Mutating a nanobody against nodulation protein L

The target is bacterial nodulation protein L: MKTNYQRFLDGEYCNRLDPEVLEMMVQTKRLLARFNATDIADGEIRADILRQMLGSIGKHSNININFTCQCGKHIFIGEKTIVNMNCTFLDENIIHIGNQVLIAPNVQLYTATHPILPQERFIGDWDENSGELFFRTRALPITIGDCAWIGGGAIILPGVTIGENAVIGAGSVVTHSIPANCVAVGNPCRVIRKLK

The starting nanobody, numbered sequentially rather than by an antibody scheme, is: QVQLQESGGGLVQAGGSLRLSCAASGSDFPFYLMGWYRQAPGKQRELVAAIYLAGIPNYANSVKGRFTISRDNAANTVYLQMNSLKPEDTAVYYCNVLQYVSIDERYDYWGQGTQVTVSS

Predicted starting complex, target first:
């Protein structure tokens, strides 16, 4: 029998507040406050906080402040990957970022979504004493392949994979997976050129 | 078109070990979840173990401590190391891989199945 957490990671809609997930989020919020209060001279402190907060982070990788995320433990980053300033990773589901990825400032990775219809989004006859949320959420993973370059201000939606070596133009809204070895731009994001 | 190549099944005595493998090909995108289901005669197909792209495993209670799942992301291959095998592990084992392309597009792919038989 699947746990509520397993069902959520499998992409099912859920309104249940899993205590283990809540504790993860509380701990991560506290670590983010410390991380974002550091300055440029605090490199070892930043690295230590990232190791505590994230699922994994490889050698020579870094995240610039200010950074925000939900779980932290659902974020996996390879080696030699740079996440520039003011990025938001909504990691209710897994965000997997490969090696040698460059993520420009103000990039938003959204794994979470809600039903489009209000009667599906909100819980009818919600019991305020249940300890459960009055709305439904699901989350689908985001994967960014090795050597990808994500332009500033791009928004990547739930369930999207960015193939290896792909280049995403600044300001793009990526609603559908982008193949390896291409340049894609726009809203909605479309492939405009293949790399050789 | 996605193709799954399973191997490693066979006949083994109780207490023995087998290693299953499943290599996936034919897609430009990685598989978010790879794993193994099994089906014994007269029973419904059940999850044995699965592993996310990030390396996080999930096991059925009946195999915890005896089976280990792992994956090689560069080769798009998942492995199931089955130790301390019991007669009740006898089943056809099916590789299953899951892929997301967008919020509305999810694809499940299944292998042909490989027989595992554990004798007394």
């Amino acid at each position: 029998m699947k746990t509520n957490y397993q069902r959520f990671l499998d992409g099912e809609y859920c309104n249940r507040l899993d205590p283990e997930v809540l504790e993860m989020m509380v701990q991560t919020k506290r670590l983010l406050a410390r991380f974002n209060a550091t300055d440029i001279a605090d490199g070892e402190i930043r690295a230590d906080i990232l190791r505590q907060m994230l699922g994994s982070i490889g050698k020579h990788s870094n995240i610039n402040i200010n950074f925000t995320c939900q779980c932290g433990k659902h974020i996996f980053i390879g080696e030699k990957t740079i996440v520039n300033m003011n990025c938001t990773f909504l990691d209710e589901n897994i965000i997997h970022i490969g090696n040698q990825v460059l993520i420009a400032p103000n990039v938003q990775l959204y794994t979470a979504t809600h039903p489009i219809l209000p009667q599906e989004r909100f819980i009818g006859d919600w019991d305020e004493n249940s300890g459960e949320l009055f709305f439904r959420t699901r989350a689908l993973p985001i994967t960014i392949g090795d050597c990808a370059w994500i332009g500033g201000g791009a928004i990547i939606l739930p369930g999207v994979t960015i193939g290896e070596n792909a280049v995403i133009g600044a300001g793009s809204v990526v609603t559908h997976s982008i193949p390896a070895n291409c340049v894609a731009v726009g809203n909605p994001c479309r492939v405009i050129r293949k790399l050789k | 078109q996605v193709q799954l190549q399973e191997s490693g099944g066979g006949l083994v005595q109780a207490g023995g070990s087998l290693r299953l493998s499943c290599a996936a090909s034919g897609s430009d995108f990685p598989f978010y979840l790879m794993g193994w289901y099994r089906q014994a005669p007269g029973k419904q197909r059940e999850l044995v173990a699965a592993i996310y792209l990030a390396g996080i495993p999930n096991y059925a209670n009946s195999v915890k401590g005896r089976f280990t799942i792992s994956r090689d992301n560069a080769a798009n291959t998942v492995y199931l190391q089955m130790n301390s095998l019991k007669p009740e592990d006898t089943a056809v084992y099916y590789c299953n891989v899951l892929q997301y392309v967008s919020i509305d597009e999810r694809y499940d792919y299944w292998g042909q199945g490989t027989q595992v038989t554990v004798s007394s």

Every structure and outcome here is a computed prediction, and none comes from measurement.

1. What does Ala54→Val + Ile56→Val do, given that both of these binder CDR2 residues rest against the target's Phe76? Result: Predicted binding is about the same, and the starting design remains the parent, the design on which the next variant is built. Val54 reaches the target's Ile94 and His96 as well as Phe76, but Val56 only grazes Phe76, and binder Leu53 leaves target Thr143. The added and lost packing may cancel.

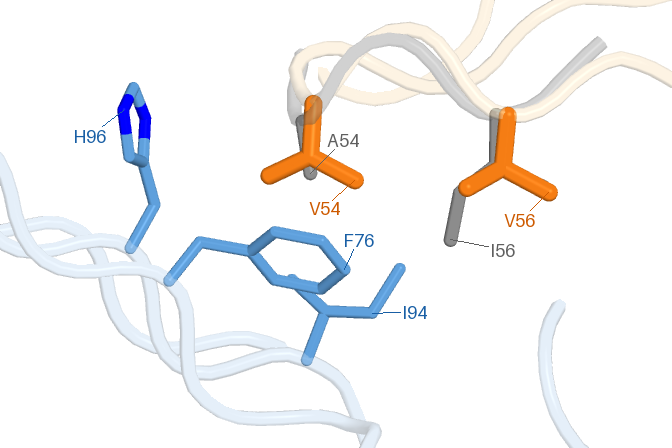
Ala54→Val + Ile56→Val, with old side chains gray, new ones orange, and target Phe76, Ile94 and His96 blue. Throughout, dashed lines are the polar contacts of just the one model drawn; the description keeps to bonds found in a majority of the models.

2. In CDR1, binder Pro30 lies against target Thr161, while binder Ala54 touches target Phe76. How does Pro30→Val + Ala54→Val fare? Result: This is a predicted gain, and the variant becomes the parent. Val30 meets target Thr143, and Val54 again covers target Phe76, Ile94 and His96, although binder Ile103 loses target Thr113 and Leu140. Broader nonpolar packing probably helps, but neither mutation is tested alone.

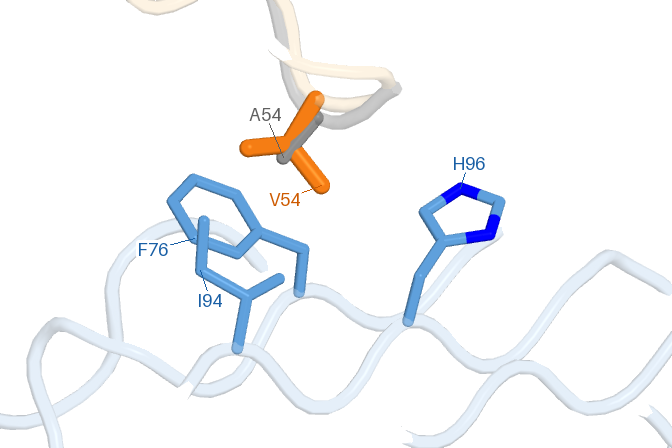
Ala54→Val beside target Phe76, Ile94 and His96.

3. Binder Tyr52 touches target Leu9 and Ile94 and hydrogen-bonds to Asp10, while Val101 in CDR3 bonds through its backbone to target Ser177. What follows from Tyr52→Leu + Val101→Leu? Result: The pair is predicted to be harmless but no improvement, so the parent stays. Leu52 keeps only a faint touch on target Ile94, and Leu101 preserves the backbone bonds while adding packing against Ser177. The tyrosine's contacts may be dispensable, or the new packing may compensate.

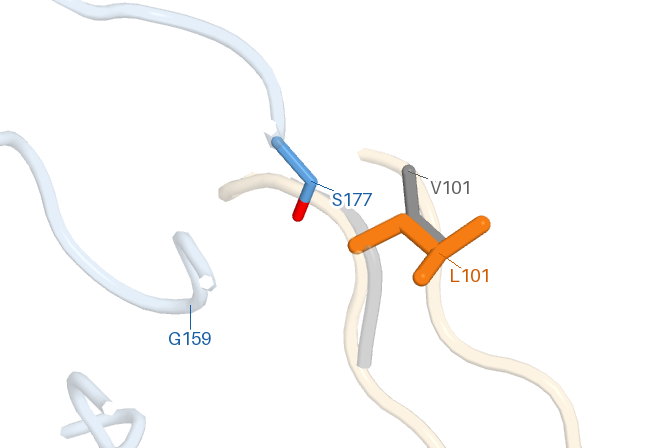
Val101→Leu with target Gly159 and Ser177.

4. Binder Val54 sits on the target's Phe76, Ile94 and His96, and Ile103 in CDR3 meets target Pro158 through packing and a backbone hydrogen bond. What is the effect of Val54→Pro + Ile103→Glu? Result: Predicted binding is stronger, and both mutations carry forward. Pro54 keeps the same partners. Glu103 retains the backbone bond to Pro158, adds one to target Arg138, hydrogen-bonds to target Thr113, and lies along Thr113 and Leu140. Glutamate plausibly suits this site because it offers a polar tip on a stem that can pack.

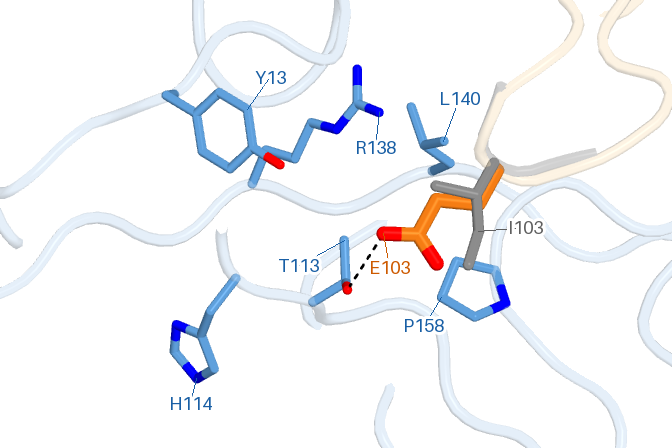
Ile103→Glu among target Thr113, Arg138, Leu140 and Pro158.

5. Binder Leu53 contacts target His96 and Thr143, and binder Asn58, Ser102 and Glu103 meet target Gln6, His176 and the Thr113 site, respectively. What happens with Leu53→Thr + Asn58→Asp + Ser102→Met + Glu103→Gln? Result: The predicted loss is large, and the parent stands. Thr53 hardly reaches the target, Asp58 lacks asparagine's hydrogen bond to Gln6, and Gln103 loses the backbone bond to target Pro158. Met102 stays on His176. The losses seem to outweigh a new salt bridge between binder Asp104 and target Arg138.

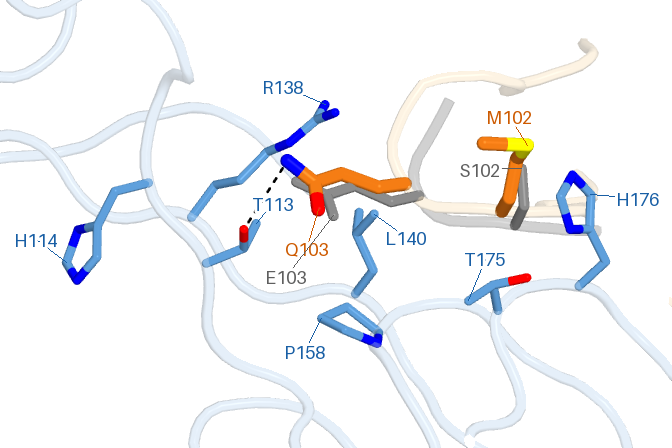
Glu103→Gln + Ser102→Met near target Thr113, Arg138, Pro158 and His176.

6. Binder Phe31 in CDR1 has no lasting contact with the target, and Pro54 covers the target's Phe76 patch. Does Phe31→Asp + Pro54→Val matter? Result: The variant is far less likely to bind, by the model, and is dropped. Asp31 also finds no steady partner, Val54 covers the same patch, and binder Leu53 loses target Thr143. These contacts hardly explain so large an effect. Since valine has already served at position 54, one possibility is that Phe31 supports the shape of its loop.

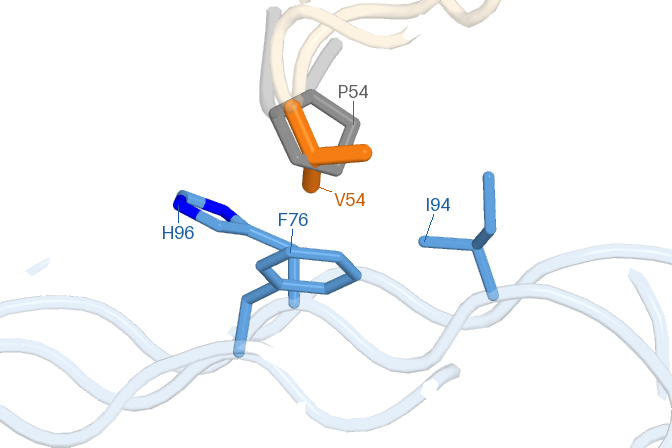
Pro54→Val against target Phe76, Ile94 and His96.

7. Binder Phe29 in CDR1 nestles among target Thr161, Ser177, Ile178 and Pro179, and Pro54 still occupies the target's Phe76 patch. What comes of Phe29→Tyr + Pro54→Leu? Result: Predicted binding is much weaker, so the parent is kept. The model cannot place this variant reliably, leaving no new contacts to read. The added hydroxyl may be hard to accommodate, or leucine may be too large for its site.

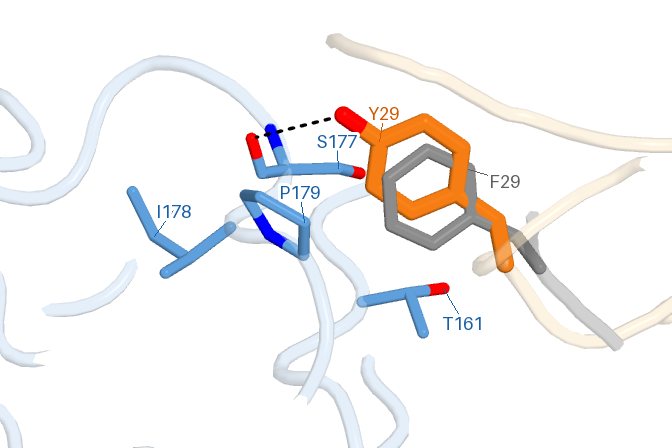
Phe29→Tyr with target Thr161, Ser177, Ile178 and Pro179.

8. Binder Tyr32 in CDR1 hydrogen-bonds to the target's Asn93 and Leu9 backbone and leans on its Ile94 and Pro141, while binder Ser102 touches target His176. How does Tyr32→Trp + Ser102→Asp compare? Result: It is a poorer predicted binder and is set aside. Trp32 keeps the packing but loses the hydrogen bonds, and binder Tyr52 comes away from Leu9 and Ile94. Asp102 gains a hydrogen bond to His176. The bulkier ring may disturb its neighbors by more than that bond repays.

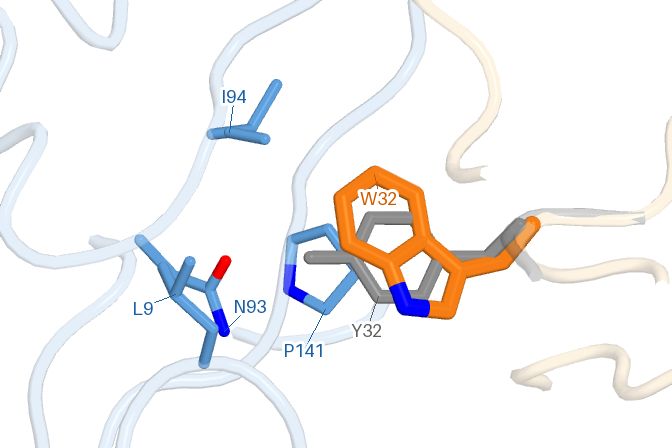
Tyr32→Trp beside target Leu9, Asn93, Ile94 and Pro141.

9. Binder Ile56 touches target Phe76, and binder Val101 holds target Ser177 through its backbone. What does Ile56→Trp + Val101→Ile bring? Result: Predicted binding is essentially unchanged, and neither mutation is kept. Trp56 spreads over target Leu9, Lys73, His74, Phe76 and Ile94, Ile101 maintains the backbone bonds, and binder Tyr52 gains a bond to the backbone of target Gln6. The extra contacts do not explain the flat outcome, and a larger footprint need not mean a predicted gain.

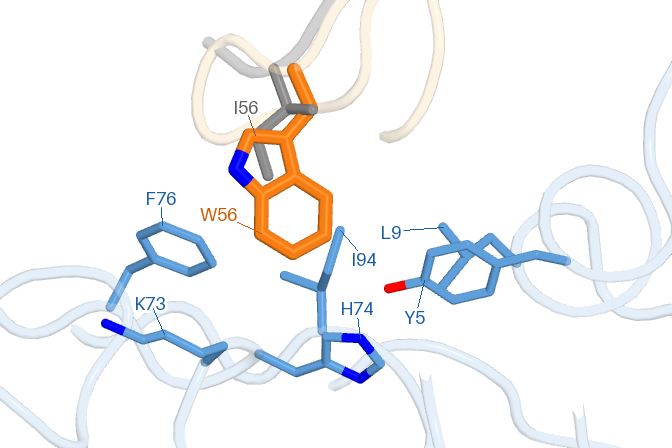
Ile56→Trp with target Leu9, Lys73, His74, Phe76 and Ile94.

10. In CDR2, Tyr52 bonds to target Asp10, Leu53 contacts target His96 and Thr143, Pro54 covers the target's Phe76 patch, and Pro57 has no regular partner. Where does Tyr52→Asn + Leu53→Phe + Pro54→Val + Pro57→Ala lead? Result: The variant is more likely to bind, by the model, and becomes the parent. Phe53 and Val54 keep their predecessors' partners, while Asn52 only brushes target Ile94. Binder Tyr32 loses target Asn93 and Ile94, and binder Ile56 leaves Phe76. The contacts alone do not account for the gain. Phenylalanine may fit more snugly, or removing the prolines may let the loop settle differently.

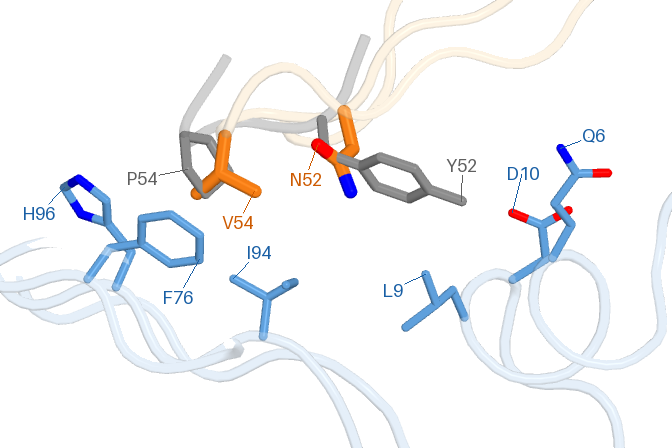
Pro54→Val + Tyr52→Asn near target Leu9, Asp10, Phe76, Ile94 and His96.

11. Binder Tyr32 now rests on target Pro141, and Tyr100 in CDR3 on target Leu140, Pro141 and Gly159. With binder Val54 on the target's Phe76 patch and Val101 bonded to target Ser177, what does Tyr32→Gln + Val54→Lys + Tyr100→Trp + Val101→Leu do? Result: The set is predicted to be very harmful, and the parent stays. No dependable bound arrangement emerges. Placing lysine's charge on a largely nonpolar patch is a plausible cause, though replacing either tyrosine could contribute.

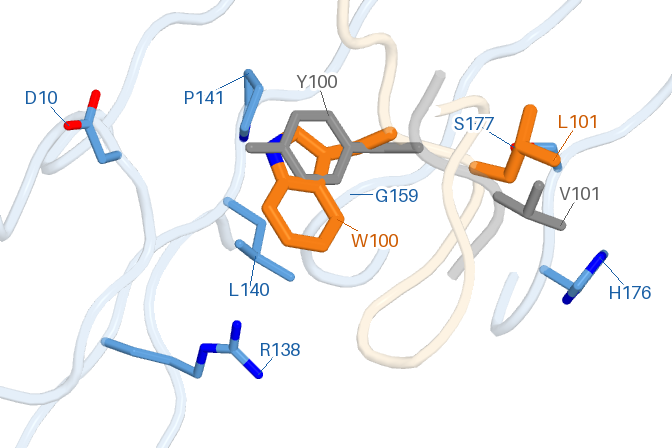
Tyr100→Trp + Val101→Leu with target Leu140, Pro141, Gly159 and Ser177.

12. Binder Phe53 spans target His96 and Thr143, and binder Ile56 now touches target Leu9. How does the model respond to Phe53→Tyr + Ile56→Val? Result: This is a far poorer predicted binder, and it is discarded. Tyr53 retains His96 but not Thr143, and Val56 has no stable contact. A single added hydroxyl and a slightly shorter side chain may together be enough to loosen CDR2's fit.

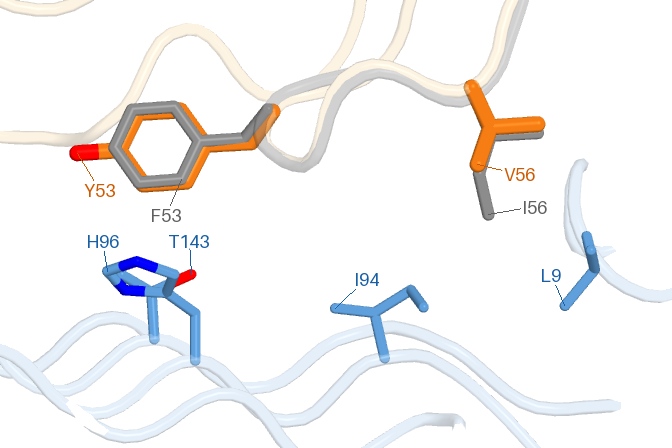
Phe53→Tyr + Ile56→Val beside target Leu9, Ile94, His96 and Thr143.

13. Binder Tyr32 and Tyr100 share target Pro141, Phe53 lies on target His96 and Thr143, and Ser102 meets target His176. What about Tyr32→Gln + Phe53→Ile + Tyr100→Arg + Ser102→Ala? Result: Predicted binding is weaker, leaving the parent in place. Gln32 adds a hydrogen bond to target Thr161 and Ala102 stays on His176, but Ile53 loses Thr143. Arg100 leaves Pro141 and sits near target Arg138, while binder Glu103 gains a salt bridge to Arg138 and loses its backbone bond to target Pro158. Repulsion between the arginines and reduced packing probably outweigh the new bonds.

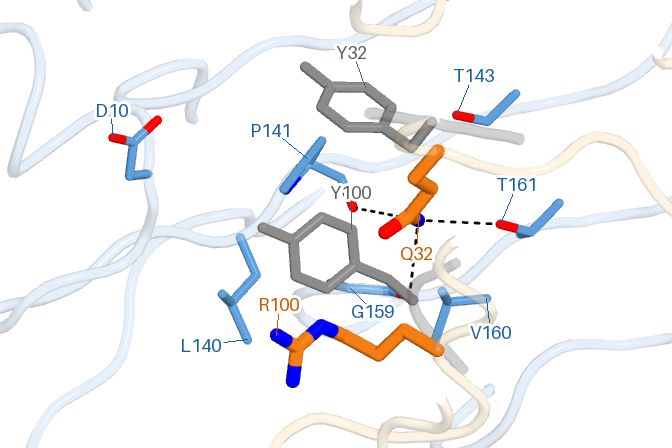
Tyr100→Arg + Tyr32→Gln among target Leu140, Pro141, Gly159 and Thr161.

14. Binder Val30 touches target Thr143 and Thr161, Asn52 skims target Ile94, Tyr100 covers the target's Pro141 site, and Glu103 bonds to target Thr113. What follows Val30→Ile + Asn52→His + Tyr100→Asn + Glu103→Thr? Result: There is a large predicted loss, and nothing carries forward. The model settles on no trustworthy placement, so the cause is uncertain. Shortening both Tyr100 and Glu103 may remove much of CDR3's grip.

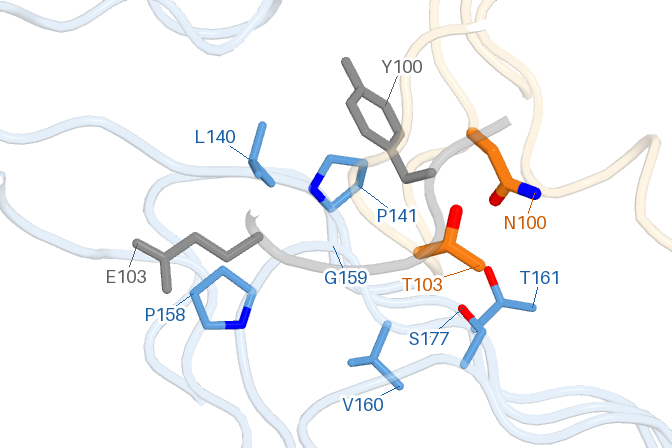
Tyr100→Asn + Glu103→Thr, laid onto the parent's pose, with target Leu140, Pro141, Pro158 and Gly159.

15. Binder Asn52 makes only glancing contact with target Ile94, and Gln99 in CDR3 has no consistent target partner. How does Asn52→Tyr + Gln99→Lys turn out? Result: The pair is predicted to be harmful, and the parent remains. Tyr52 regains target Leu9, Ile94 and Asp10, and binder Tyr32 recovers its packing on Ile94 and its hydrogen bonds to target Leu9 and Asn93. These contacts do not explain the loss. Lys99 makes no steady contact, but its charge or its effect on the loop could be responsible.

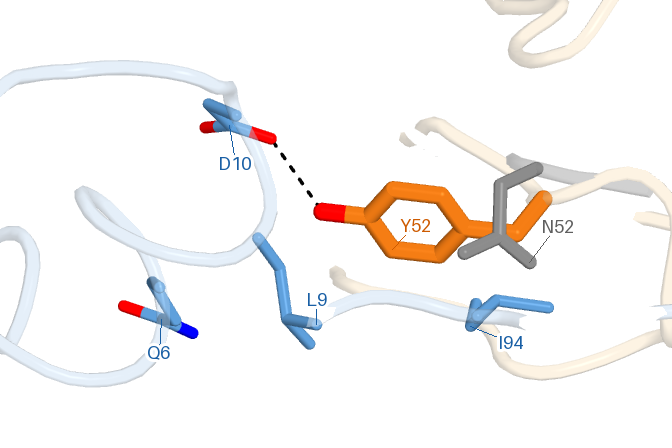
Asn52→Tyr near target Gln6, Leu9, Asp10 and Ile94.

The best design is variant 10, a far better predicted binder than the start. It carries Pro30→Val + Tyr52→Asn + Leu53→Phe + Ala54→Val + Pro57→Ala + Ile103→Glu, and its interface is modelled with confidence. Its sequence is: QVQLQESGGGLVQAGGSLRLSCAASGSDFVFYLMGWYRQAPGKQRELVAAINFVGIANYANSVKGRFTISRDNAANTVYLQMNSLKPEDTAVYYCNVLQYVSEDERYDYWGQGTQVTVSS

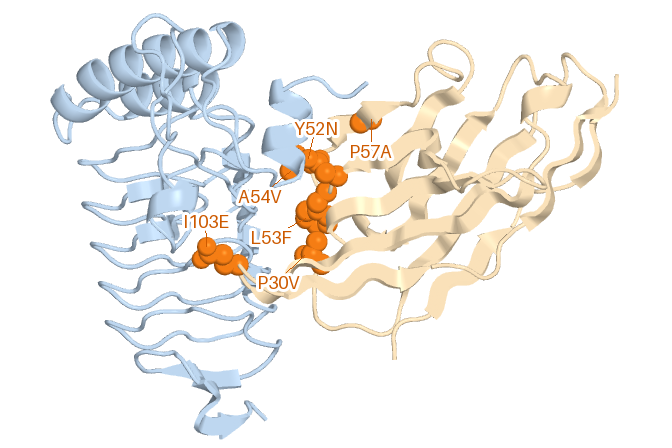
The whole final complex, with the target pale blue, the binder pale orange, and side chains that differ from the start as orange spheres.

Against this target, the predictions favor closely fitted nonpolar side chains in CDR1 and CDR2. Binder Phe29 lies on target Thr161, Ser177 and Pro179, Val30 on target Thr143 and Thr161, and Phe53 across target His96 and Thr143. A compact valine or proline at binder position 54 suits the target's Phe76, Ile94 and His96. Binder position 52 appears able to do without its hydrogen bond to target Asp10.

The predictions also favor binder Tyr32 and Tyr100 around target Pro141, and binder Glu103 bonding to target Thr113 while its backbone holds target Arg138 and Pro158. Binder position 101 engages target Ser177 through its backbone, which may be why valine, leucine and isoleucine all seem acceptable.

The changes to avoid are those seen in predicted losses: hydroxyls added to binder Phe29 or Phe53, a long or charged residue at 54, aspartate at 31, positive charge at 99 or 100, and replacement of Tyr32, Tyr100 or Glu103. Each appears only alongside other mutations, so these cautions are inferences rather than isolated effects.